# Substitutions in a nanobody against a lipid-binding hydrolase

The target is a lipid-binding hydrolase from Dyadobacter chenwenxiniae.

Target sequence: MKKYLLFSMLMLILGGCEKDNLPDKMPEVYVYANVNGEKFRYEGEEDYFAENKPWVPQFQLGAFLSDFEGLAFSTEDALSGKSQTLKINSATFSDSRYTEYSSGDYSNAGKPTNGKCTITHADNYVVEGTFYFDVYDEDGYGNKKLSIKDGRFRVKYN

Starting nanobody, numbered sequentially along the chain: QVQLQESGGGLVQAGDSLRLSCAASGRTPILKAMGWFRQAPGKEREFVAASSVFKYYADSVKGRFTISRNNAKNTVYLQMNSLKPEDTAVYYCVASGTYLIGGVYVEDAYDYWGQGTQVTVSS

A model of the two together, with the target as the first chain:
């Protein structure tokens, strides 16, 4: 059960005192997901990537909680600049115990993600959306499946 | 300072398999990307495979070579199956302290380079 108060407000700058208690704001950059029943929560500025380059016909997103714990995915097609649903071509996840899961890559056979990324907002600076996918042990060939569900993000291109 | 040491090279017949290993030693940072380049006699050095966020392969080795890692041992492997004479080269292990996305083909993206191991595939 997810519940959050999303609030954006123009505030006094520099030295101002705020008298109103505002709800916590959503972070400027976040990646959230449910990983086999456990929460993944990235809220940072440095340990993520969000790429939509004109010469790469894909959107790529990744966020890392540590040197080994993180998730990432790549779509089959590029962002259109509008709302759209994109198939996820490849994905990976590593947990805090450094157990690695992946899917087949676009250059190597392996089990498919069966995942999608739905873009709900995209402009020249930020992209927002949802996602889900499956990944597997043994470099994407194994039988141990990890399901990533309820993925949500807002990221700045970097 | 990081040192990369390749092993597993040698002389084999066409169709054989080899497995290259590369272990990182010294005061190693977390290596977020590891991979392989190769240089055949008289040719420019070329990308073979890398494991970072995703796994990447040169078109010439796709389906025949598989990259994998054991991060507990700071080691990357290249399983080379169905070897051909054109796979003859010195194979260099490479690593980066940063994640590489889409830039895996660029030599300057890699901070650390091994000395190379010779692979020779005869007809």
């Amino acid at each position: 059960m997810k519940k959050y108060l999303l609030f954006s407000m123009l505030m006094l700058i520099l030295g101002g005192c705020e008298k109103d208690n505002l709800p916590d704001k959503m972070p400027e950059v976040y990646v959230y997901a449910n990983v086999n029943g456990e929460k993944f929560r990235y809220e940072g500025e440095e340990d993520y990537f969000a790429e939509n380059k004109p010469w790469v016909p894909q959107f790529q997103l990744g966020a890392f909680l540590s040197d080994f714990e993180g998730l990432a995915f790549s779509t089959e097609d590029a962002l259109s600049g509008k709302s759209q649903t994109l198939k996820i071509n490849s994905a990976t996840f590593s947990d805090s115990r450094y157990t690695e899961y992946s899917s087949g890559d676009y250059s190597n056979a392996g089990k498919p993600t069966n995942g999608k990324c739905t873009i709900t907002h995209a402009d020249n600076y930020v992209v927002e959306g949802t996602f889900y996918f499956d990944v597997y042990d043994e470099d994407g060939y194994g039988n141990k499946k990890l399901s990533i569900k309820d993925g949500r993000f807002r990221v700045k291109y970097n | 300072q990081v040192q990369l040491q390749e092993s597993g090279g040698g002389l084999v017949q066409a169709g054989d398999s080899l497995r290259l290993s590369c272990a990182a030693s010294g005061r190693t940072p977390i290596l977020k990307a590891m991979g392989w380049f190769r240089q055949a006699p008289g040719k420019e050095r070329e990308f073979v495979a890398a494991s970072s966020v995703f796994k990447y392969y040169a078109d010439s080795v796709k389906g025949r070579f598989t990259i994998s890692r054991n991060n507990a041992k700071n080691t990357v492997y290249l399983q080379m199956n169905s070897l051909k004479p054109e796979d003859t080269a010195v194979y260099y292990c490479v690593a980066s302290g940063t994640y590489l996305i889409g830039g895996v083909y660029v030599e300057d993206a890699y901070d650390y380079w091994g000395q190379g191991t010779q692979v020779t595939v005869s007809s």

All structures and outcomes here are computational predictions, and none comes from an assay.

1. Is predicted binding to the target preserved in the p.Phe54Tyr mutant? No, it is reduced. The substitution adds a hydroxyl to an aromatic ring in the binder's CDR2. Neither the starting design nor the mutant can be placed reliably on the target, so contacts cannot explain the loss. The starting design remains the incumbent.

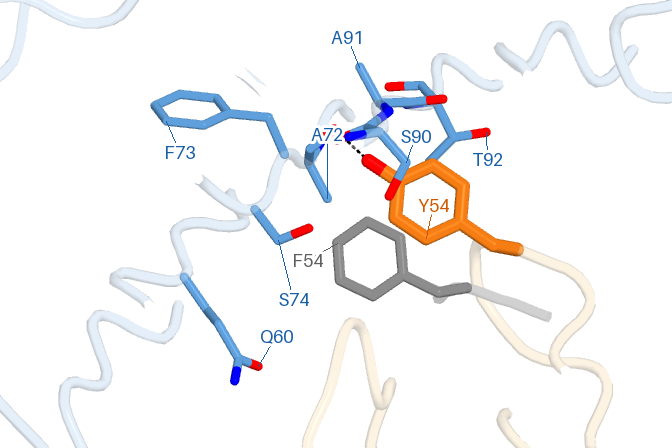
The p.Phe54Tyr site near target Gln60, Ala72, Phe73 and Thr92, with the old side chain gray, the new one orange and target residues blue. Here and below, any dashes link polar atoms that lie close in one sampled model; the discussion ignores those that don't recur across predictions.

2. Does p.Phe54Pro/p.Tyr56Val make the nanobody bind better in the model? No, it is predicted to bind worse. Both CDR2 rings give way to smaller side chains, and proline also constrains the backbone. The placement is still uncertain, and neither substitution can be blamed individually.

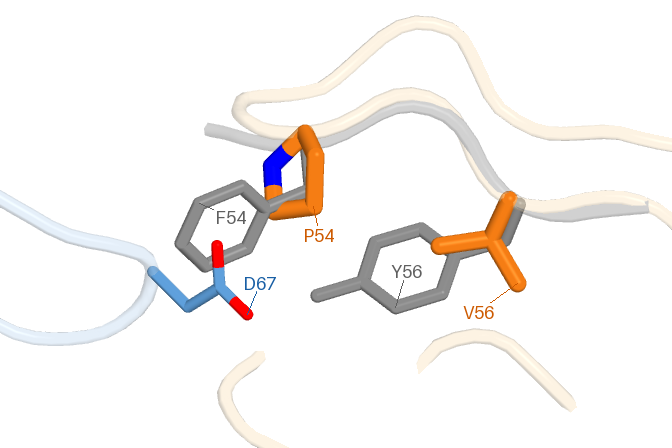
The p.Phe54Pro/p.Tyr56Val sites and target Asp67, with the old binder laid onto the new pose.

3. Can p.Gly102Asp be ordered without expecting a loss of binding? Yes, binding is predicted to improve. The nanobody now settles into a credible pose, with its new CDR3 aspartate forming a salt bridge to target Lys53. That attraction, which glycine cannot supply, apparently outweighs the like charge of nearby target Glu51. This mutant becomes the incumbent.

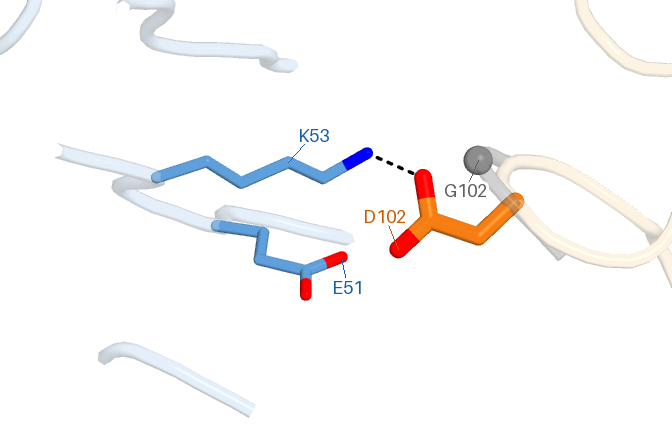
The p.Gly102Asp site beside target Glu51 and Lys53.

4. Would p.Ile30Trp/p.Tyr99Asn be expected to bind better or worse than the incumbent? Neither; the prediction is about the same. In CDR1, Ile30 rests against target Asp67, and the larger tryptophan also reaches target Phe68 and Tyr98. In CDR3, Tyr99 lies against target Phe64, which asparagine only grazes. The changes may offset each other, or both may matter little. Neither is kept.

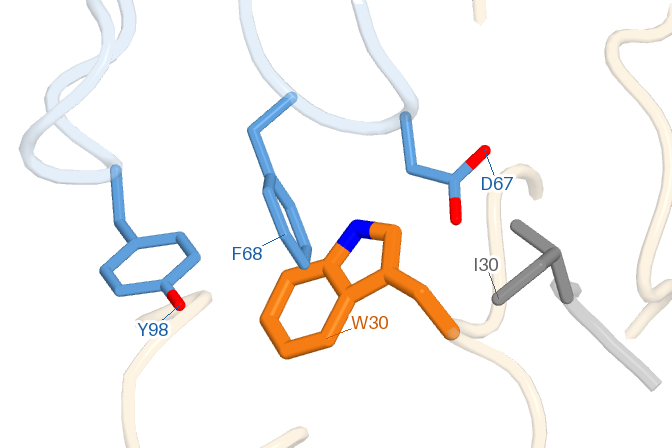
The p.Ile30Trp substitution with target Asp67, Phe68 and Tyr98.

5. Does modelled binding survive p.Phe54Ile/p.Lys55Leu? No, it is sharply reduced. In the incumbent's CDR2, Phe54 sits against target Ala72, Phe73, Ser90, Thr92 and Tyr106, while Lys55 forms salt bridges with target Glu100 and Glu138. The mutant gives up both the ring and the positive charge, and it has no dependable pose. Either loss could contribute.

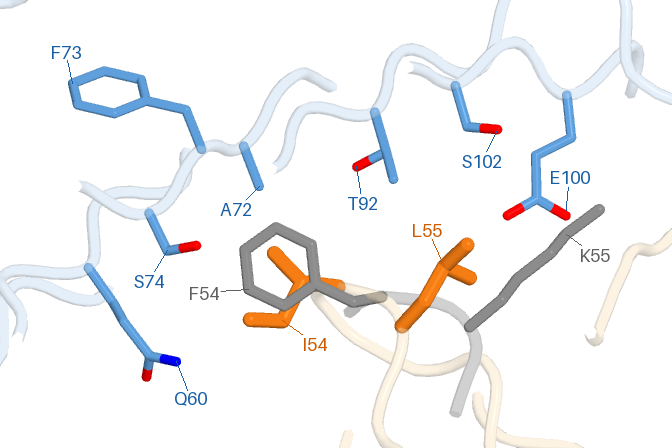
The p.Phe54Ile/p.Lys55Leu sites with target Ala72, Phe73, Thr92 and Glu100.

6. Does p.Ile30Tyr/p.Val53Asn raise predicted binding? No, it falls steeply. The binder's Ile30 contacts target Asp67, and its CDR2 Val53 leans on target Phe49 while making a backbone hydrogen bond to target Thr92. With tyrosine and asparagine in their places, the model cannot position the nanobody convincingly. This pair alone does not show which is responsible.

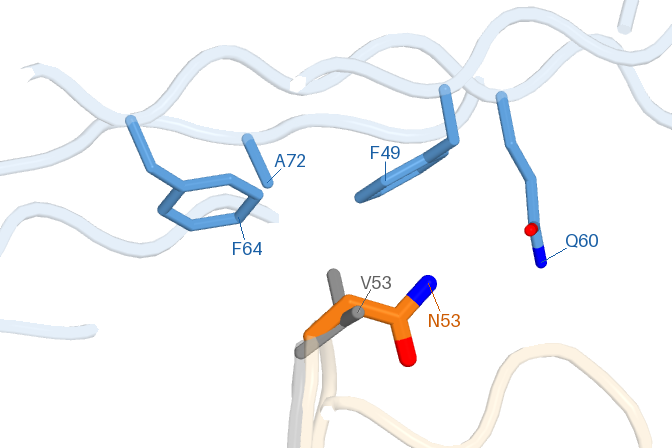
The p.Val53Asn substitution near target Phe49, Gln60, Phe64 and Ala72.

7. Can p.Phe54Ile be ordered with binding expected to hold? No, predicted binding drops, and the pose becomes uncertain. Isoleucine is hydrophobic too, but probably cannot cover the target's strand surface around Ala72 and Phe73 as a flat ring does. The drop is smaller than in mutant 5, suggesting that removing the binder's Lys55 adds to the damage there.

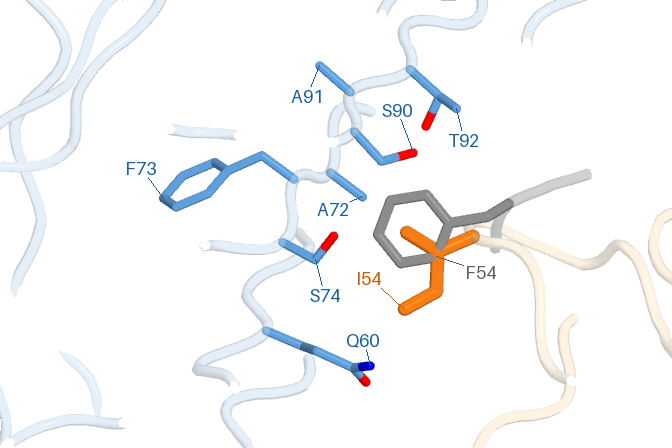
The p.Phe54Ile site with target Ala72, Phe73, Ser90 and Thr92.

8. Would p.Pro29Ala/p.Val106Pro bind better or worse than the incumbent in the model? Worse. Neither Pro29 in CDR1 nor Val106 in CDR3 touches the target consistently, yet the mutant loses its defined placement. Contacts do not explain this, though removing one proline and adding another could alter the shapes of the loops.

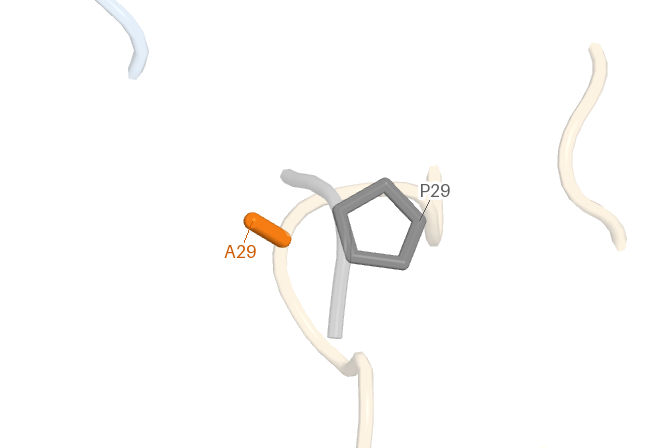
The p.Pro29Ala site, with no target residue close enough to be drawn.

9. Is predicted binding preserved in the p.Val53Asn mutant? No, it is greatly reduced, and no trustworthy pose remains. This substitution is therefore enough to account for the drop in mutant 6. Asparagine is close to valine in size, so a likely cause is its polar amide, a poor partner for the ring of target Phe49.

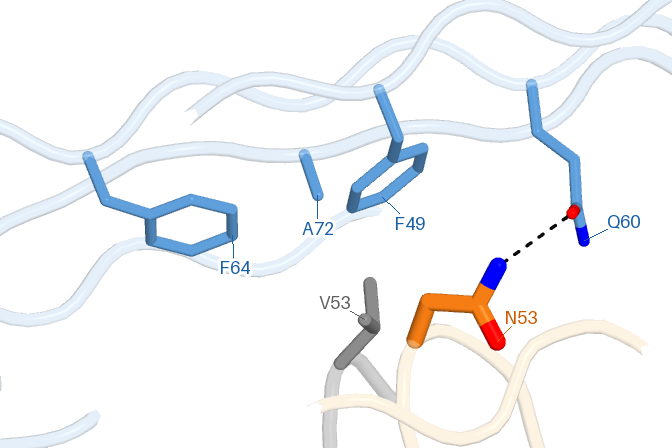
The p.Val53Asn site with target Phe49, Gln60, Phe64 and Ala72.

10. Does p.Val53Asn/p.Tyr57Thr improve modelled binding? No, it is far worse, and the placement is again unresolved. The incumbent's Tyr57, in CDR2, only brushes target Tyr106. Because p.Val53Asn does similar harm alone, the threonine offers no evident rescue, and its own effect stays hidden.

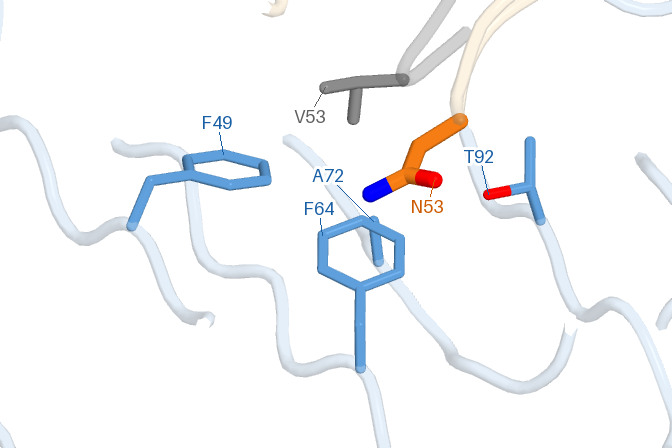
The p.Val53Asn substitution with target Phe49, Phe64, Ala72 and Thr92, the mutant laid onto the earlier design's pose.

11. Can p.Val53Trp be ordered without a predicted cost to binding? Yes, binding is expected to hold steady. The tryptophan keeps valine's contact with target Phe49 and extends to target Gly62, Ala63 and Phe64, while the backbone hydrogen bond to target Thr92 disappears. Set beside asparagine, this suggests that hydrophobic character matters more here than size. With no gain, the incumbent keeps Val53.

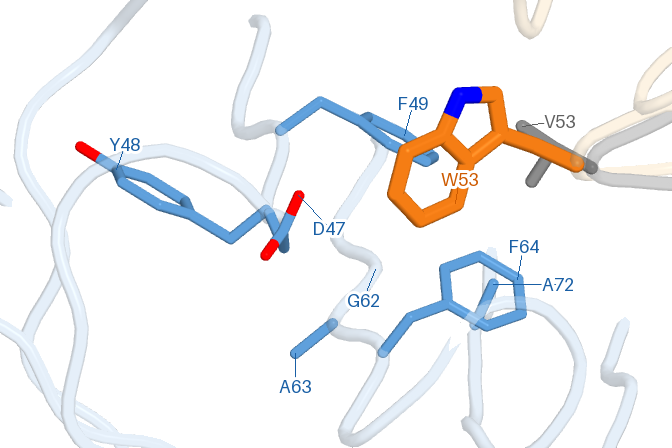
The p.Val53Trp site with target Phe49, Gly62, Ala63 and Phe64.

12. Would p.Lys55Glu/p.Tyr57Ile be predicted to bind better or worse than the incumbent? Worse, and its pose is unreliable. An acid replaces the binder lysine that pairs with target Glu100 and Glu138, so repulsion is a plausible cause. The binder also loses Tyr57, which lightly touches target Tyr106, and the effects cannot be separated.

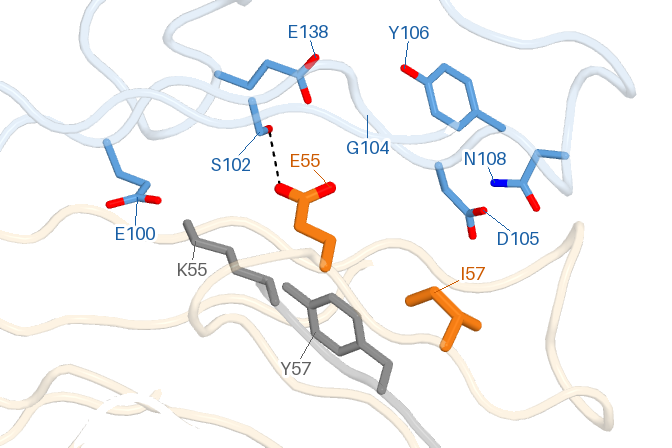
The p.Lys55Glu/p.Tyr57Ile sites with target Glu100, Tyr106 and Glu138.

13. Is modelled binding preserved in the p.Tyr99Asn mutant? Yes, essentially. The binder's tyrosine rests on target Phe64, whereas asparagine makes no lasting contact, so that interaction seems dispensable. This also suggests that p.Ile30Trp contributes little in mutant 4. The incumbent is unchanged.

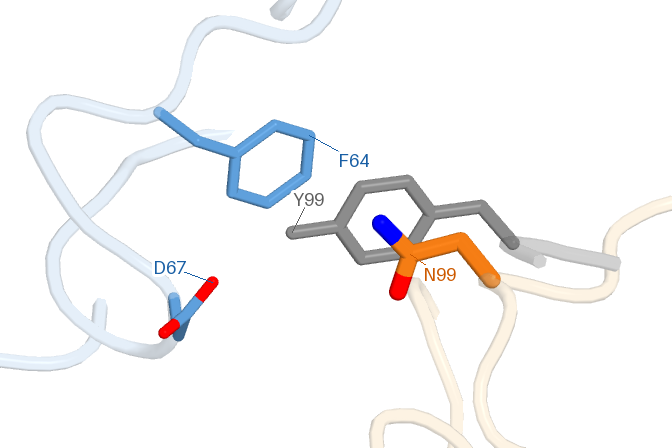
The p.Tyr99Asn site near target Phe64 and Asp67.

14. Does p.Ile30Trp/p.Leu31Arg make the nanobody bind better in the model? Yes, predicted binding goes up greatly, and the pose shifts. Where Leu31 has no regular partner, the CDR1 arginine lies against target Asp47 and Phe64 and forms a salt bridge with that aspartate. Binder Trp30 now meets target Phe64, Gly70, Thr92, Phe93 and Ser94, hydrogen-bonds to target Glu100, and makes a backbone-to-backbone hydrogen bond with target Asp67.

Binder Arg27 and Pro29 gain contact with target Phe68 and Asp67 respectively, while binder Tyr99 leaves target Phe64. Since tryptophan brings no gain in mutant 4, the arginine may enable this arrangement, but it is never tested alone. Both substitutions enter the incumbent.

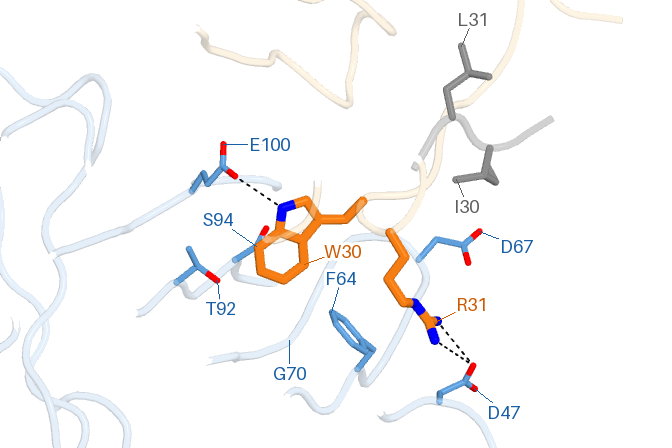
The p.Ile30Trp/p.Leu31Arg sites with target Asp47, Phe64, Asp67 and Glu100, the old binder laid onto the new pose.

15. Can p.Thr28Val/p.Ser52Arg be ordered without expecting weaker binding? No, binding is predicted to drop. Position 28 in CDR1 only skims target Phe68, whether threonine or valine. In CDR2, Ser52 has no persistent contact, and arginine just reaches target Phe49, while binder Ile101 loses its hold on that ring. The bulky arginine may disturb this packing, although the mutant does not isolate it.

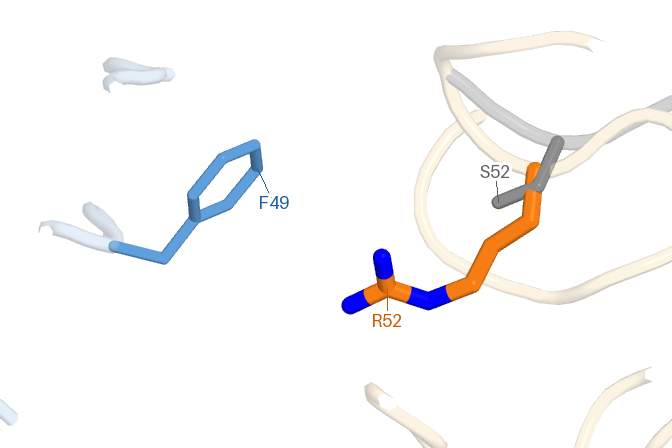
The p.Ser52Arg substitution beside target Phe49.

16. Would p.Arg27Tyr/p.Pro29Leu be expected to bind better or worse than the incumbent? Much worse. In CDR1, Tyr27 fails to keep arginine's contact with target Phe68, though Leu29 still touches target Asp67. Binder Trp30 loses its backbone hydrogen bond to target Asp67, and binder Arg31 and Phe54 lose their packing against target Asp47 and Thr92 respectively. A new salt bridge from framework Arg69 to target Glu100 does not compensate. Together, the substitutions seem to unseat CDR1.

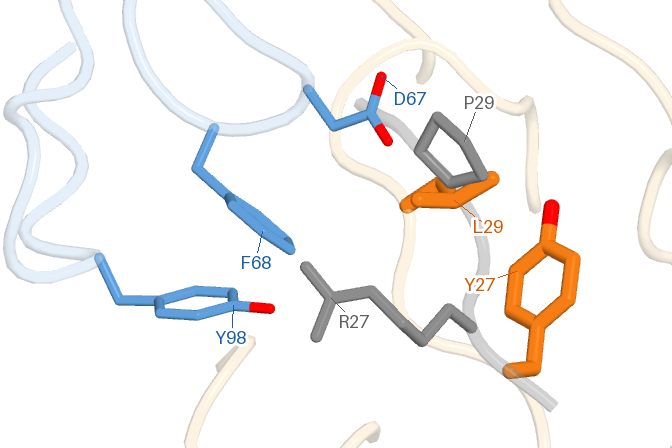
The p.Arg27Tyr/p.Pro29Leu sites with target Asp67, Phe68 and Tyr98.

17. Is predicted binding preserved in the p.Trp30Met/p.Ile101Leu mutant? Yes, preserved and improved. Binder Met30 retains target Phe64, Gly70 and Ser94 and the backbone bond to Asp67, trading tryptophan's contacts with Thr92, Phe93 and Glu100 for Phe68 and Glu69. In CDR3, leucine rests on target Phe49 as isoleucine does.

Elsewhere, binder Pro29 reaches target Phe68, binder Arg31 adds a salt bridge to target Asp67, and binder Tyr57 hydrogen-bonds to the backbone of target Tyr106. The binder loses Phe54's contact with target Thr92, Lys55's bridge to target Glu100 and Asn71's contact with target Phe68. Flexible methionine may let CDR1 settle more comfortably, but neither substitution can take sole credit. Both are kept.

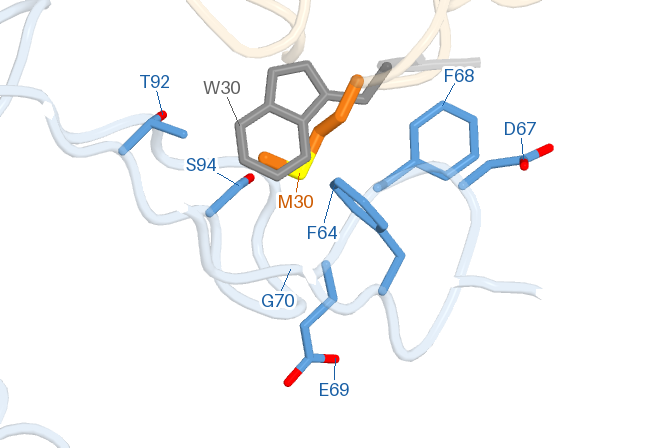
The p.Trp30Met substitution with target Phe64, Asp67, Phe68, Glu69, Gly70 and Ser94.

The best design overall is mutant 17, which carries p.Ile30Met/p.Leu31Arg/p.Ile101Leu/p.Gly102Asp relative to the start. Its predicted binding is far better than the starting design's, and its interface is modelled with confidence.

Final sequence: QVQLQESGGGLVQAGDSLRLSCAASGRTPMRKAMGWFRQAPGKEREFVAASSVFKYYADSVKGRFTISRNNAKNTVYLQMNSLKPEDTAVYYCVASGTYLLDGVYVEDAYDYWGQGTQVTVSS

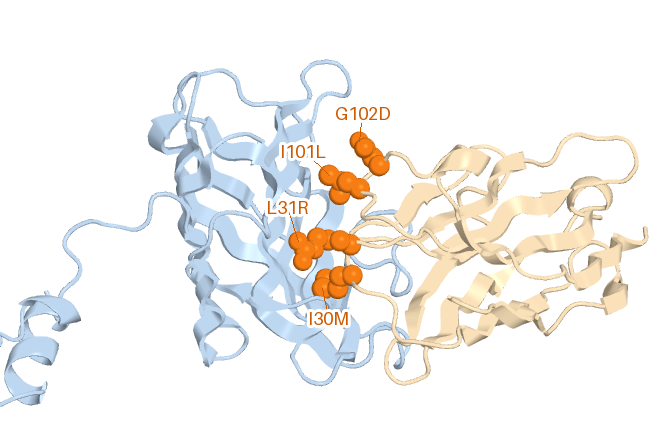
The final complex, with the target pale blue, the binder pale orange and side chains that differ from the start as orange spheres.

The predictions favor a binder that covers this target's exposed hydrophobic strand residues and matches the charges around them. In CDR1, that means methionine at 30, or tryptophan, against target Phe64 and Gly70, with a backbone bond to target Asp67. Arg31 complements target Asp47 and Asp67, while the binder's Arg27 and Pro29 flank target Phe68.

In CDR2, the predictions favor a hydrophobic residue at 53 against target Phe49, phenylalanine at 54 over target Ala72 and Phe73, and lysine at 55 facing target Glu138. In CDR3, they favor an aliphatic side chain at 101 on target Phe49 and aspartate at 102 opposite target Lys53. Framework contacts with target Glu100, Tyr106, Asn108, Glu138, Asp139 and Tyr141 extend the interface, but no substitution tests them.

The clearest changes to avoid in the binder are asparagine at 53 and tyrosine or isoleucine at 54. On the weaker evidence of paired substitutions, the predictions also discourage removing the positive charge at 55, placing arginine at 52 or proline at 106, and replacing Arg27 or Pro29.